# Refining a minibinder against an Actinopolyspora Hpt domain-containing protein

Target sequence: MSDNEILAAEHAPSEPLGDAAEFAALVESFVREQAPRVFALVEEVGERADAEIFAWGLALAEHAEVFGAAGRMRGSFGSAESACEVLGMARELRLVWLPQT

Starting binder sequence: DKELLDSLNSISESEVGKTGELPVDGSTVPYELLKDENGEPYLKIIIEPGKAEHFVTVLEVLLEKEIPVSFNFNDKTQSAVLIAMLEDIKKQ

Here is the predicted structure of the unmutated complex.
């Protein structure tokens, strides 16, 4: 049997990946591997006088999704760094990553 | 930025599904007027590479006016611009 036939048959739609508990564990592991990194774009107010969250973001493998803190804005960028650079043209922004667990 | 504000004020909900252009600094920023899943209108700003300043100018006005907005700096528009630049080089 060729490697192509094995790969094409791998995970055929009807084949179970384990019992129910094993499958649940696999799904949780898969979700953790796919989890986006959470970041915030924080606006500096004054000269280190205050800070406000301008936007929240999710960094995925090939792009970042950005959501305005007030809910009026949604956009996509190639990365969290690009989002900070572009949106930071009009205001003082700092990119802050939330820790992964 | 009276031209931009006047243009924004002229946009009607009856134009949902249509495109338009917003004047910015002697140029334009294209948009599409759409409805979200709740039936509320919003503007989708169409990004042209190399025009980040014009985009930011429009975005700041929309945010100040609390107009719902979406945009995509990560779409395949970059590939289309590269193709167009290559066509320009071949023409020269």
């Amino acid at each position: 049997m060729s490697d192509n036939e094995i790969l094409a048959a791998e995970h055929a739609p009807s084949e179970p990946l384990g019992d129910a508990a094993e499958f649940a564990a696999l799904v949780e592991s898969f979700v953790r591997e796919q989890a986006p990194r959470v970041f915030a774009l924080v606006e500096e107010v004054g000269e280190r006088a205050d800070a406000e969250i301008f936007a929240w973001g999710l960094a995925l493998a090939e792009h970042a999704e950005v959501f305005g803190a007030a809910g009026r804005m949604r956009g996509s960028f190639g990365s969290a760094e690009s989002a900070c650079e572009v949106l930071g043209m009009a205001r003082e922004l700092r990119l802050v990553w939330l820790p992964q667990t | 930025d009276k031209e931009l504000l006047d243009s924004l004020n002229s946009i009607s909900e009856s134009e949902v599904g249509k495109t338009g252009e917003l004047p910015v600094d002697g140029s334009t920023v294209p948009y599409e007027l759409l409805k979200d899943e709740n039936g509320e209108p919003y503007l989708k700003i169409i990004i042209e590479p190399g025009k980040a300043e014009h985009f930011v100018t429009v975005l700041e006005v929309l945010l100040e006016k609390e107009i719902p907005v979406s945009f995509n700096f990560n779409d395949k528009t970059q590939s289309a611009v590269l193709i167009a630049m290559l066509e320009d080089i071949k023409k020269q």

## The binding site

The target was an Hpt domain-containing protein from Actinopolyspora, possibly just one domain of it, and the binder was a 92-residue miniprotein. Every structure and every effect on binding described here was computed rather than measured.

The site combined a strand edge with a neighbouring hydrophobic surface. In the binder's strand 4, Val69, Phe71 and Phe73 made backbone hydrogen bonds to target Arg72, Arg74 and Ser76. Their side chains joined the binder's helix 2 in covering a patch formed by target Phe54, Met73, Phe77, Val86, Met89 and Ala90. Binder Glu60 also formed a salt bridge with target Arg91.

Each variant was made from, and compared with, the working design, meaning the best design so far. Target residues are always labelled as such, and all others belong to the binder.

## Helix 2 and the paired strand

The first variant combined Glu53→Arg, Glu66→Gln and Val81→Ile, and predicted affinity fell. Glu53 had rested against target Met89, which arginine only grazed. In the loop before strand 4, Gln66 still lay against target Arg72 but lacked the earlier backbone hydrogen bond. Position 81 had no lasting contact either way. Ile89 reached target Met89, while Phe55 and Val56 left target Val86. The lost contacts may explain the decline, but no one substitution could be blamed.

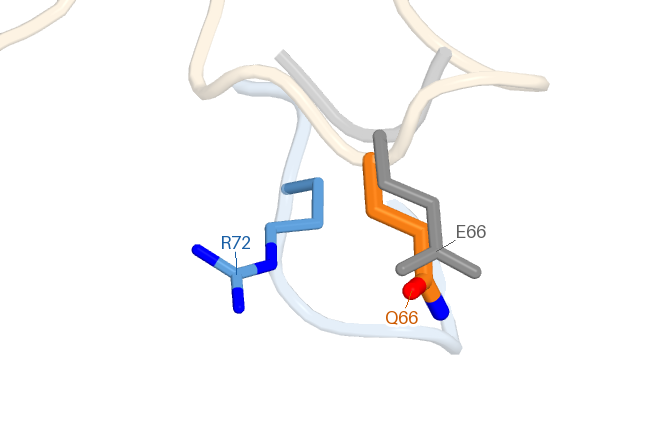
Glu66→Gln beside target Arg72, with the old side chain in gray, the new one in orange and the target residue in blue. Each close-up shows one of several predicted models, with close polar atoms joined by dashes; the text counts only contacts that most of the models share.

Ala52→Val, Val56→Ile and Phe71→Ser together sent predicted affinity sharply down, and the binder could no longer be placed reliably. Ala52 and Val56 had both faced the target helix, and Phe71 had stretched across target Met73, Arg74, Gly75 and Phe77. Serine could cover little of that surface, although crowding from the two enlarged helix residues may also have contributed.

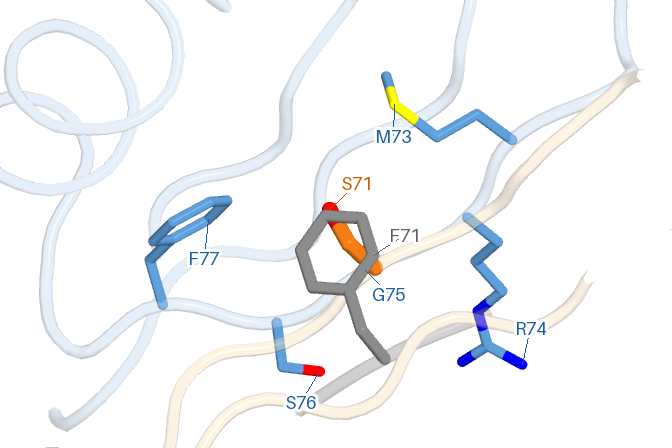
Phe71→Ser near target Met73 through Phe77, with the variant laid onto the earlier design's pose.

With Phe71→Asp alone, predicted affinity fell steeply and no dependable complex emerged. Here the loss could be assigned to one position. Aspartate has the backbone groups needed for strand pairing, but it favors strands poorly, and its charge is costly to bury. It was probably ill suited to the space the ring had filled between target Met73 and Phe77.

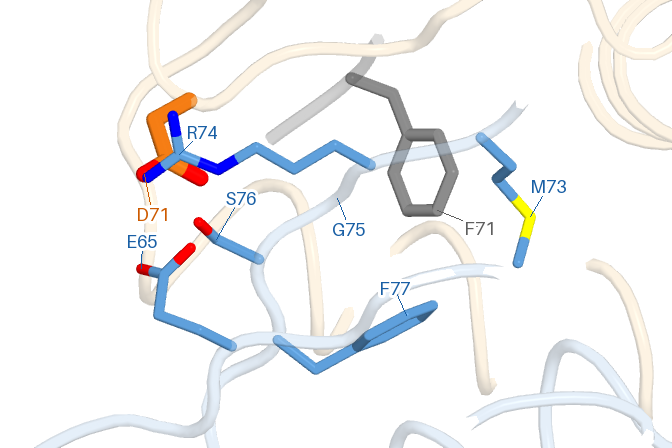
Phe71→Asp superimposed on the earlier pose, with target Glu65 and Met73 through Phe77.

The combination of Glu48→Gly, Glu53→Tyr and His54→Asn left predicted affinity about level and was not retained. Positions 48 and 54 had no persistent contact with the target before or after. Tyr53 leaned on target Met89 as glutamate had, while Ala52 lost touch with it. An aromatic ring here appeared to offer little, at least alongside these other changes.

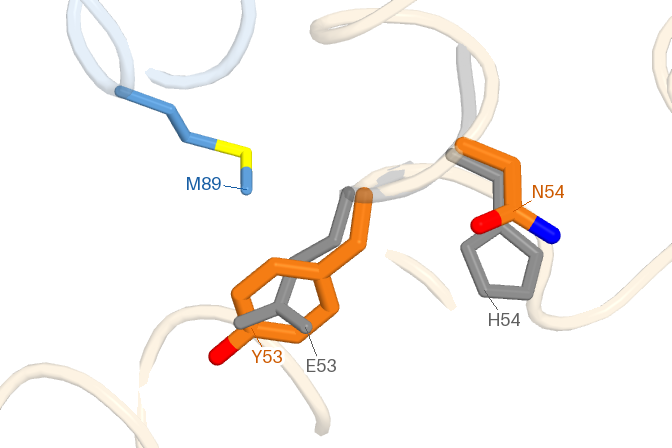
Glu53→Tyr and His54→Asn, shown with target Met89.

When Ala52→Trp, Phe71→Asp and Asn74→Gln were combined, predicted affinity fell heavily. The original residues had touched target Met89, the target strand, and target Phe77 and Gly78, respectively, but the variant's placement was too uncertain to assign new contacts. Because Asp71 had caused a large loss by itself, the result said little about its two companions.

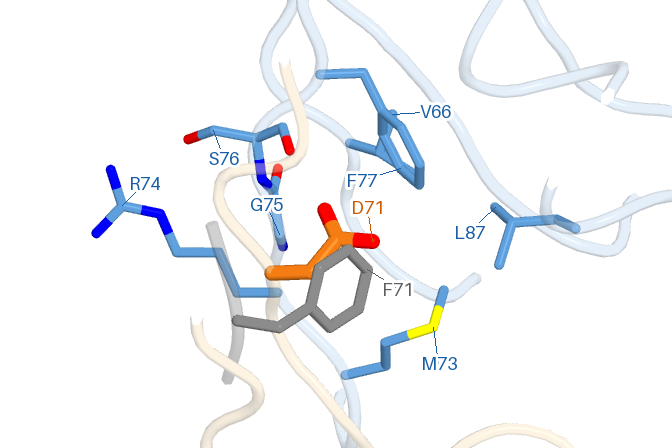
Phe71→Asp laid onto the earlier pose among target Val66, Met73 through Phe77, and Leu87.

## Contacts around target Met73 and Met89

Val69→Thr lowered predicted affinity. Threonine has nearly the shape of valine, and it preserved the backbone hydrogen bonds to target Arg72 and Arg74. With a hydroxyl in place of a methyl group, however, it no longer packed against target Met73. Ala52, Phe55 and Val56 also lost contacts on the target helix. Strand pairing thus seemed to need the support of a nonpolar side chain.

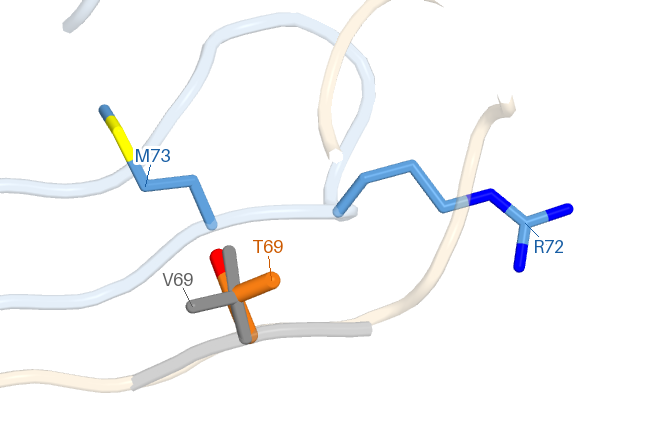
Val69→Thr next to target Arg72 and Met73.

After Ala52→Pro, predicted affinity was essentially unchanged, so alanine stayed. Proline only brushed target Met89, Glu53 lost its contact with that residue, and Val56 left target Val86. These contacts appeared dispensable in this setting. Proline often disrupts helices, but it is better tolerated near their beginnings, which may have applied here.

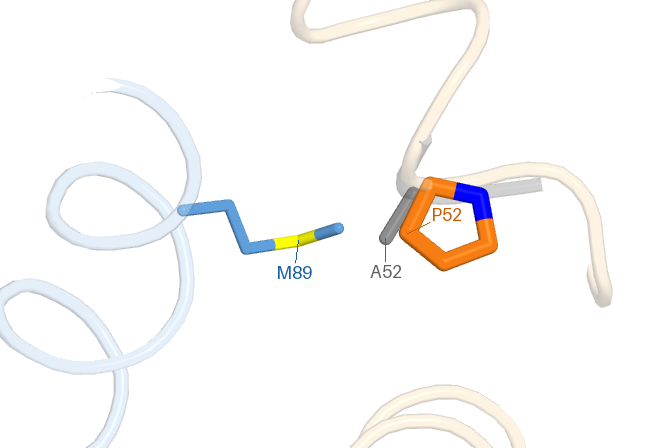
Ala52→Pro beside target Met89.

A variant carrying Val56→Glu, Glu60→Gln and Phe71→Gln showed a fall in predicted affinity. Glu56 took over the salt bridge to target Arg91, which Gln60 scarcely reached, and exchanged contact with target Val86 for target Leu87. Gln71 kept the backbone pairing and touched target Gly75 and Phe77, but no longer target Met73. New contacts, including a hydrogen bond from Asp75 to target Gly78, evidently did not compensate. Still, the complex remained defined, so the modelled pairing could survive without a ring at position 71.

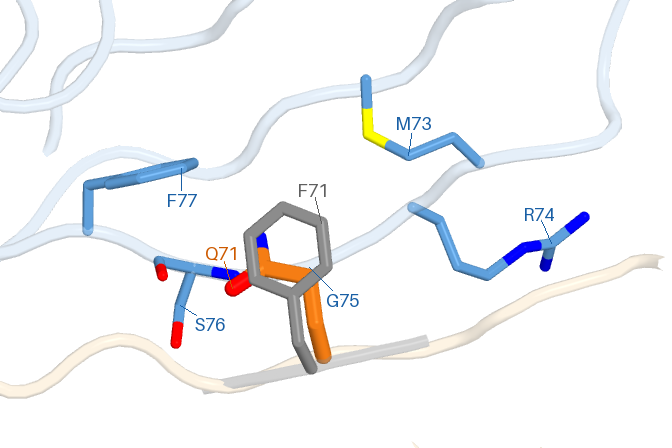
Phe71→Gln against target Met73 through Phe77.

Glu66→Ser, Phe71→Tyr and Phe73→Val produced a large fall in predicted affinity and left no trustworthy binding arrangement. Glu66 had engaged target Arg72, and Phe73 had bridged target Phe77 and Val86. Shortening those side chains could have removed useful packing, while tyrosine could have brought a hydroxyl into a mostly nonpolar space. These possibilities could not be separated.

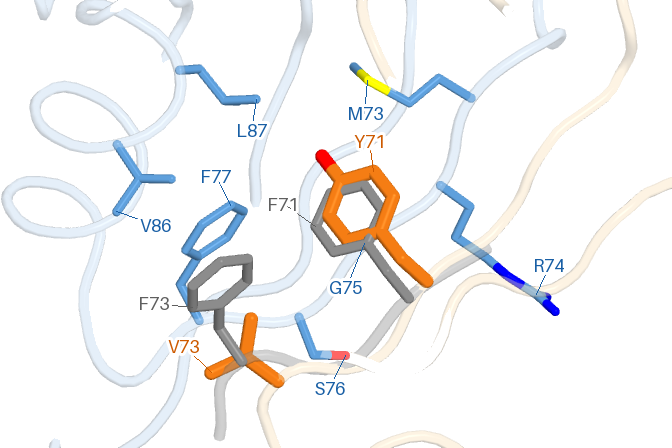
Phe71→Tyr and Phe73→Val with target Met73 through Phe77, Val86 and Leu87.

## The middle of helix 2

With the single substitution Glu60→Ile, predicted affinity fell. Isoleucine retained contact with target Ala90 but could not form the salt bridge to target Arg91. The binder shifted, drawing Ala52, Glu53 and Phe55 off the target helix and bringing Leu82 and Leu86 onto it, while Glu37 paired with target Arg74. The original salt bridge may have helped to position helix 2.

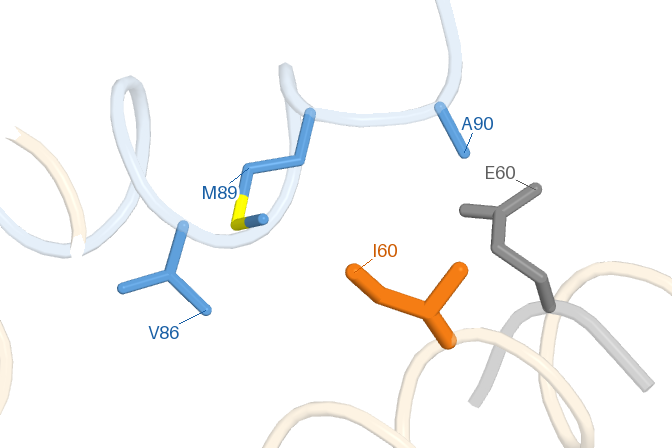
Glu60→Ile near target Val86, Met89 and Ala90, with the old binder laid onto the new pose.

Leu59→Arg, Glu66→Asp and Asn72→Gly reduced predicted affinity greatly, leaving the binder's position unresolved. Leu59 had sat against target Met73, an unlikely home for a long, charged side chain. Asn72 had hardly touched target Ser76, but glycine could have loosened the strand, and the shorter Asp66 could have altered the contact with target Arg72. The starting sequence remained the working design.

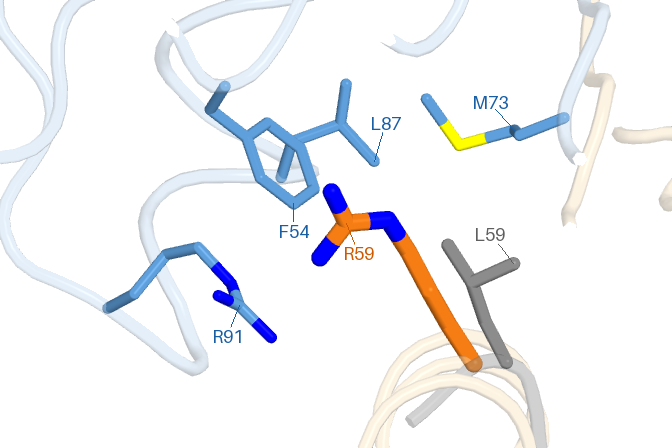
Leu59→Arg overlaid on the earlier pose, among target Phe54, Met73, Leu87 and Arg91.

## Strand 4 and helix 3

With Phe73→Leu, predicted affinity rose, and this variant became the working design. Leucine kept the backbone hydrogen bond to target Ser76 and the packing against target Phe77, but did not reach target Val86. The binder shifted so that Leu86 and Lys90 of helix 3 met target Met89 in place of Ala52 and Glu53. Phe55 left target Val86, and Glu87 approached the like-charged target Glu85. The benefit may have come from the overall repositioning, since the individual contacts gave a mixed picture.

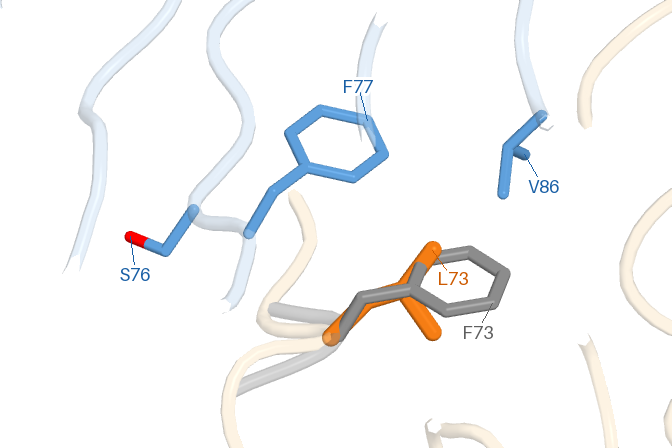
Phe73→Leu with target Ser76, Phe77 and Val86.

Adding Glu60→Asp, Phe71→His and Lys90→Tyr made predicted affinity fall sharply, and no reliable complex was obtained. The substitutions shortened the partner of target Arg91, put a smaller and more polar ring on the paired strand, and replaced a new neighbour of target Met89. Any of them could have contributed.

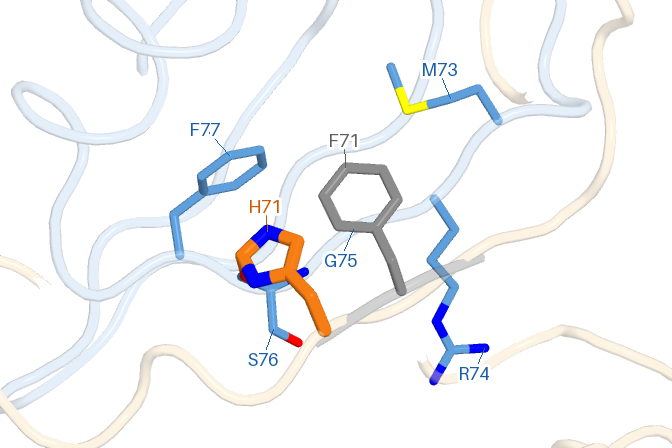
Phe71→His alongside target Met73 through Phe77.

Leu73→Gln brought predicted affinity down. Where leucine had hydrogen-bonded to target Ser76 and packed against target Phe77, glutamine only skimmed those residues and target Gly78. The binder moved, restoring some helix 2 contacts at the expense of others made by Asn74 and Leu86. A flexible polar side chain seemed less able to hold this end of the strand in place.

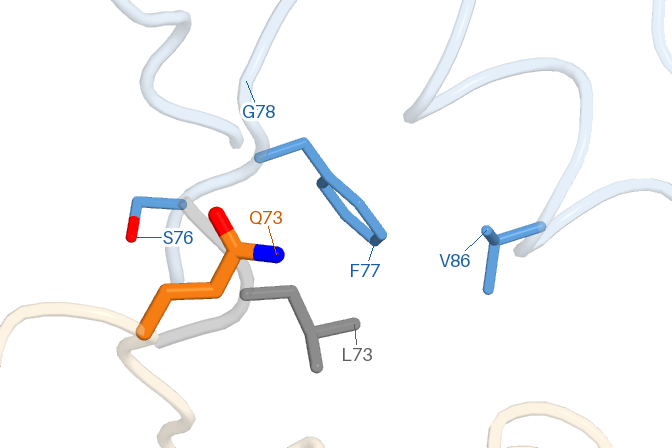
Leu73→Gln near target Ser76, Phe77, Gly78 and Val86.

At the same position, Leu73→Thr caused a steep fall in predicted affinity. Threonine kept the backbone pairing with target Ser76 and even added a hydrogen bond to that residue's backbone. However, packing against target Phe77 disappeared, and Lys90 left target Met89. Together with the glutamine result, this suggested that nonpolar coverage of target Phe77 mattered more than an extra polar bond.

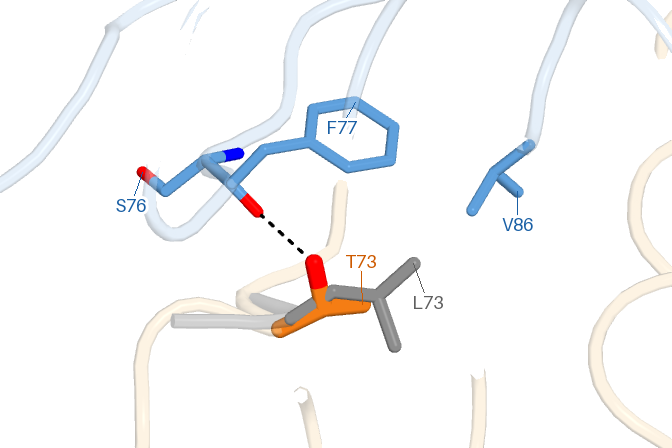
Leu73→Thr with target Ser76, Phe77 and Val86.

Asn72→Asp, Leu86→Glu and Ile89→Leu raised predicted affinity, and all three entered the working design. Asp72 formed a hydrogen bond with target Ser76, against which asparagine had simply rested. In helix 3, Leu86 had touched target Val86 and Met89, and Ile89 had touched target Met89, but neither replacement made a lasting contact. As the binder shifted, Phe55 settled onto target Phe77 and Val86, Val56 regained target Val86, and Glu87 moved away from target Glu85. The new bond, restored helix 2 packing and reduced repulsion were all plausible contributors.

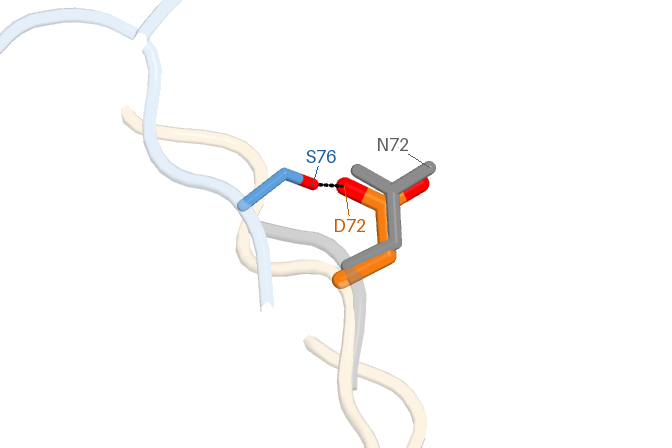
Asn72→Asp beside target Ser76.

With Leu63→Met, Glu66→Asp and Phe71→Leu, predicted affinity fell a long way. Many contacts nevertheless survived. Met63 still touched target Phe54 and Met73, and Asp66 kept a salt bridge to target Arg72, though not the backbone hydrogen bond. Leu71 retained the strand pairing and its packing except against target Arg74. Elsewhere, Leu59 and Val69 lost target Met73, and Phe55 lost target Phe77. These conservative substitutions may together have loosened the surrounding hydrophobic cluster.

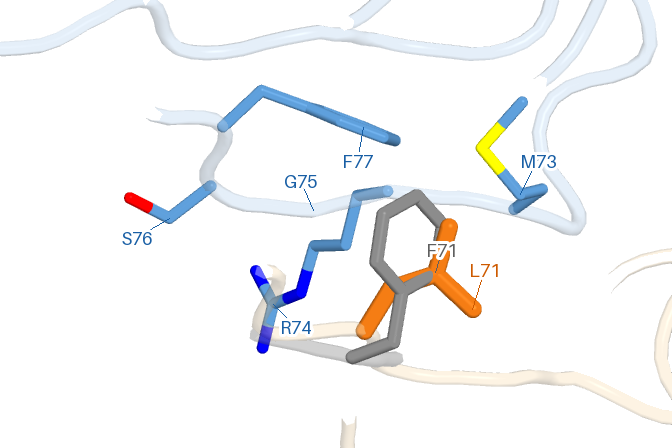
Phe71→Leu against target Met73 through Phe77.

The reversion Leu73→Phe increased predicted affinity and was kept. By now leucine was touching both target Phe77 and Val86 and pairing with target Ser76, and phenylalanine did the same, so the contacts alone did not explain the gain. The larger ring may have filled the space better in the repositioned binder. Since the opposite exchange had helped earlier, the preference evidently depended on the rest of the sequence.

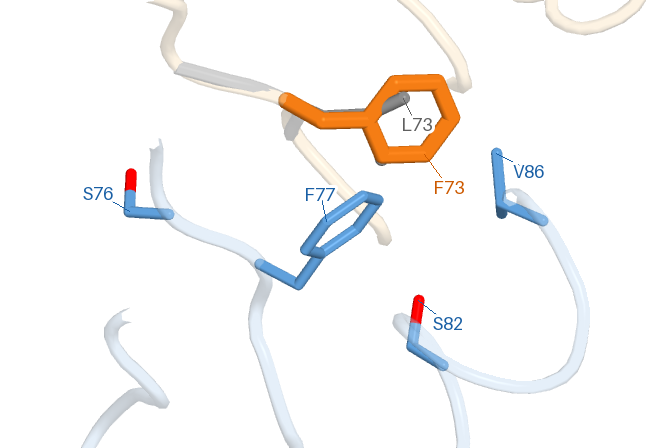
Leu73→Phe among target Ser76, Phe77, Ser82 and Val86.

## The whole interface

That last variant was the best overall, with predicted affinity far above that of the starting binder.

Final binder sequence: DKELLDSLNSISESEVGKTGELPVDGSTVPYELLKDENGEPYLKIIIEPGKAEHFVTVLEVLLEKEIPVSFDFNDKTQSAVLIAMEEDLKKQ

With position 73 restored, it differed from the start only by Asn72→Asp, Leu86→Glu and Ile89→Leu. These had arrived together, so their separate contributions remained unknown.

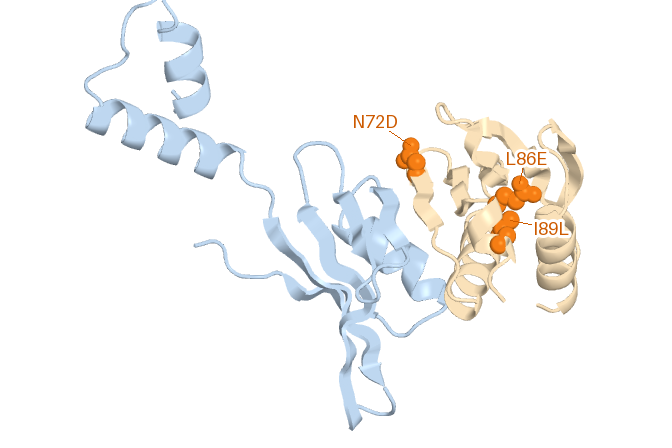
The final complex, with the target in pale blue, the binder in pale orange and the side chains that differ from the start as orange spheres.

The predictions favored a binder that paired its backbone with target Arg72, Arg74 and Ser76 and supported that pairing with hydrophobic side chains. Valine suited position 69, beside target Met73. Phenylalanine was preferred at 71, where every variant with a replacement lost predicted affinity, although only aspartate was tested alone. Position 73 called for a large nonpolar residue against target Phe77, either phenylalanine or leucine depending on context.

In the best design, Phe55, Val56, Leu59 and Leu63 of helix 2 covered the rest of the hydrophobic patch. Acidic residues met the polar groups around it: Glu60 with target Arg91, Glu66 with target Arg72, Asp72 with target Ser76, and Asp75 with target Gly78 and Ser82. Positions 48 and 52 to 54 tolerated some change, and direct contact from helix 3 was not required. The predictions argued against polar or charged side chains at 69, 71 and 73, against removing the salt bridge to target Arg91, and against giving up hydrophobic packing for an additional hydrogen bond.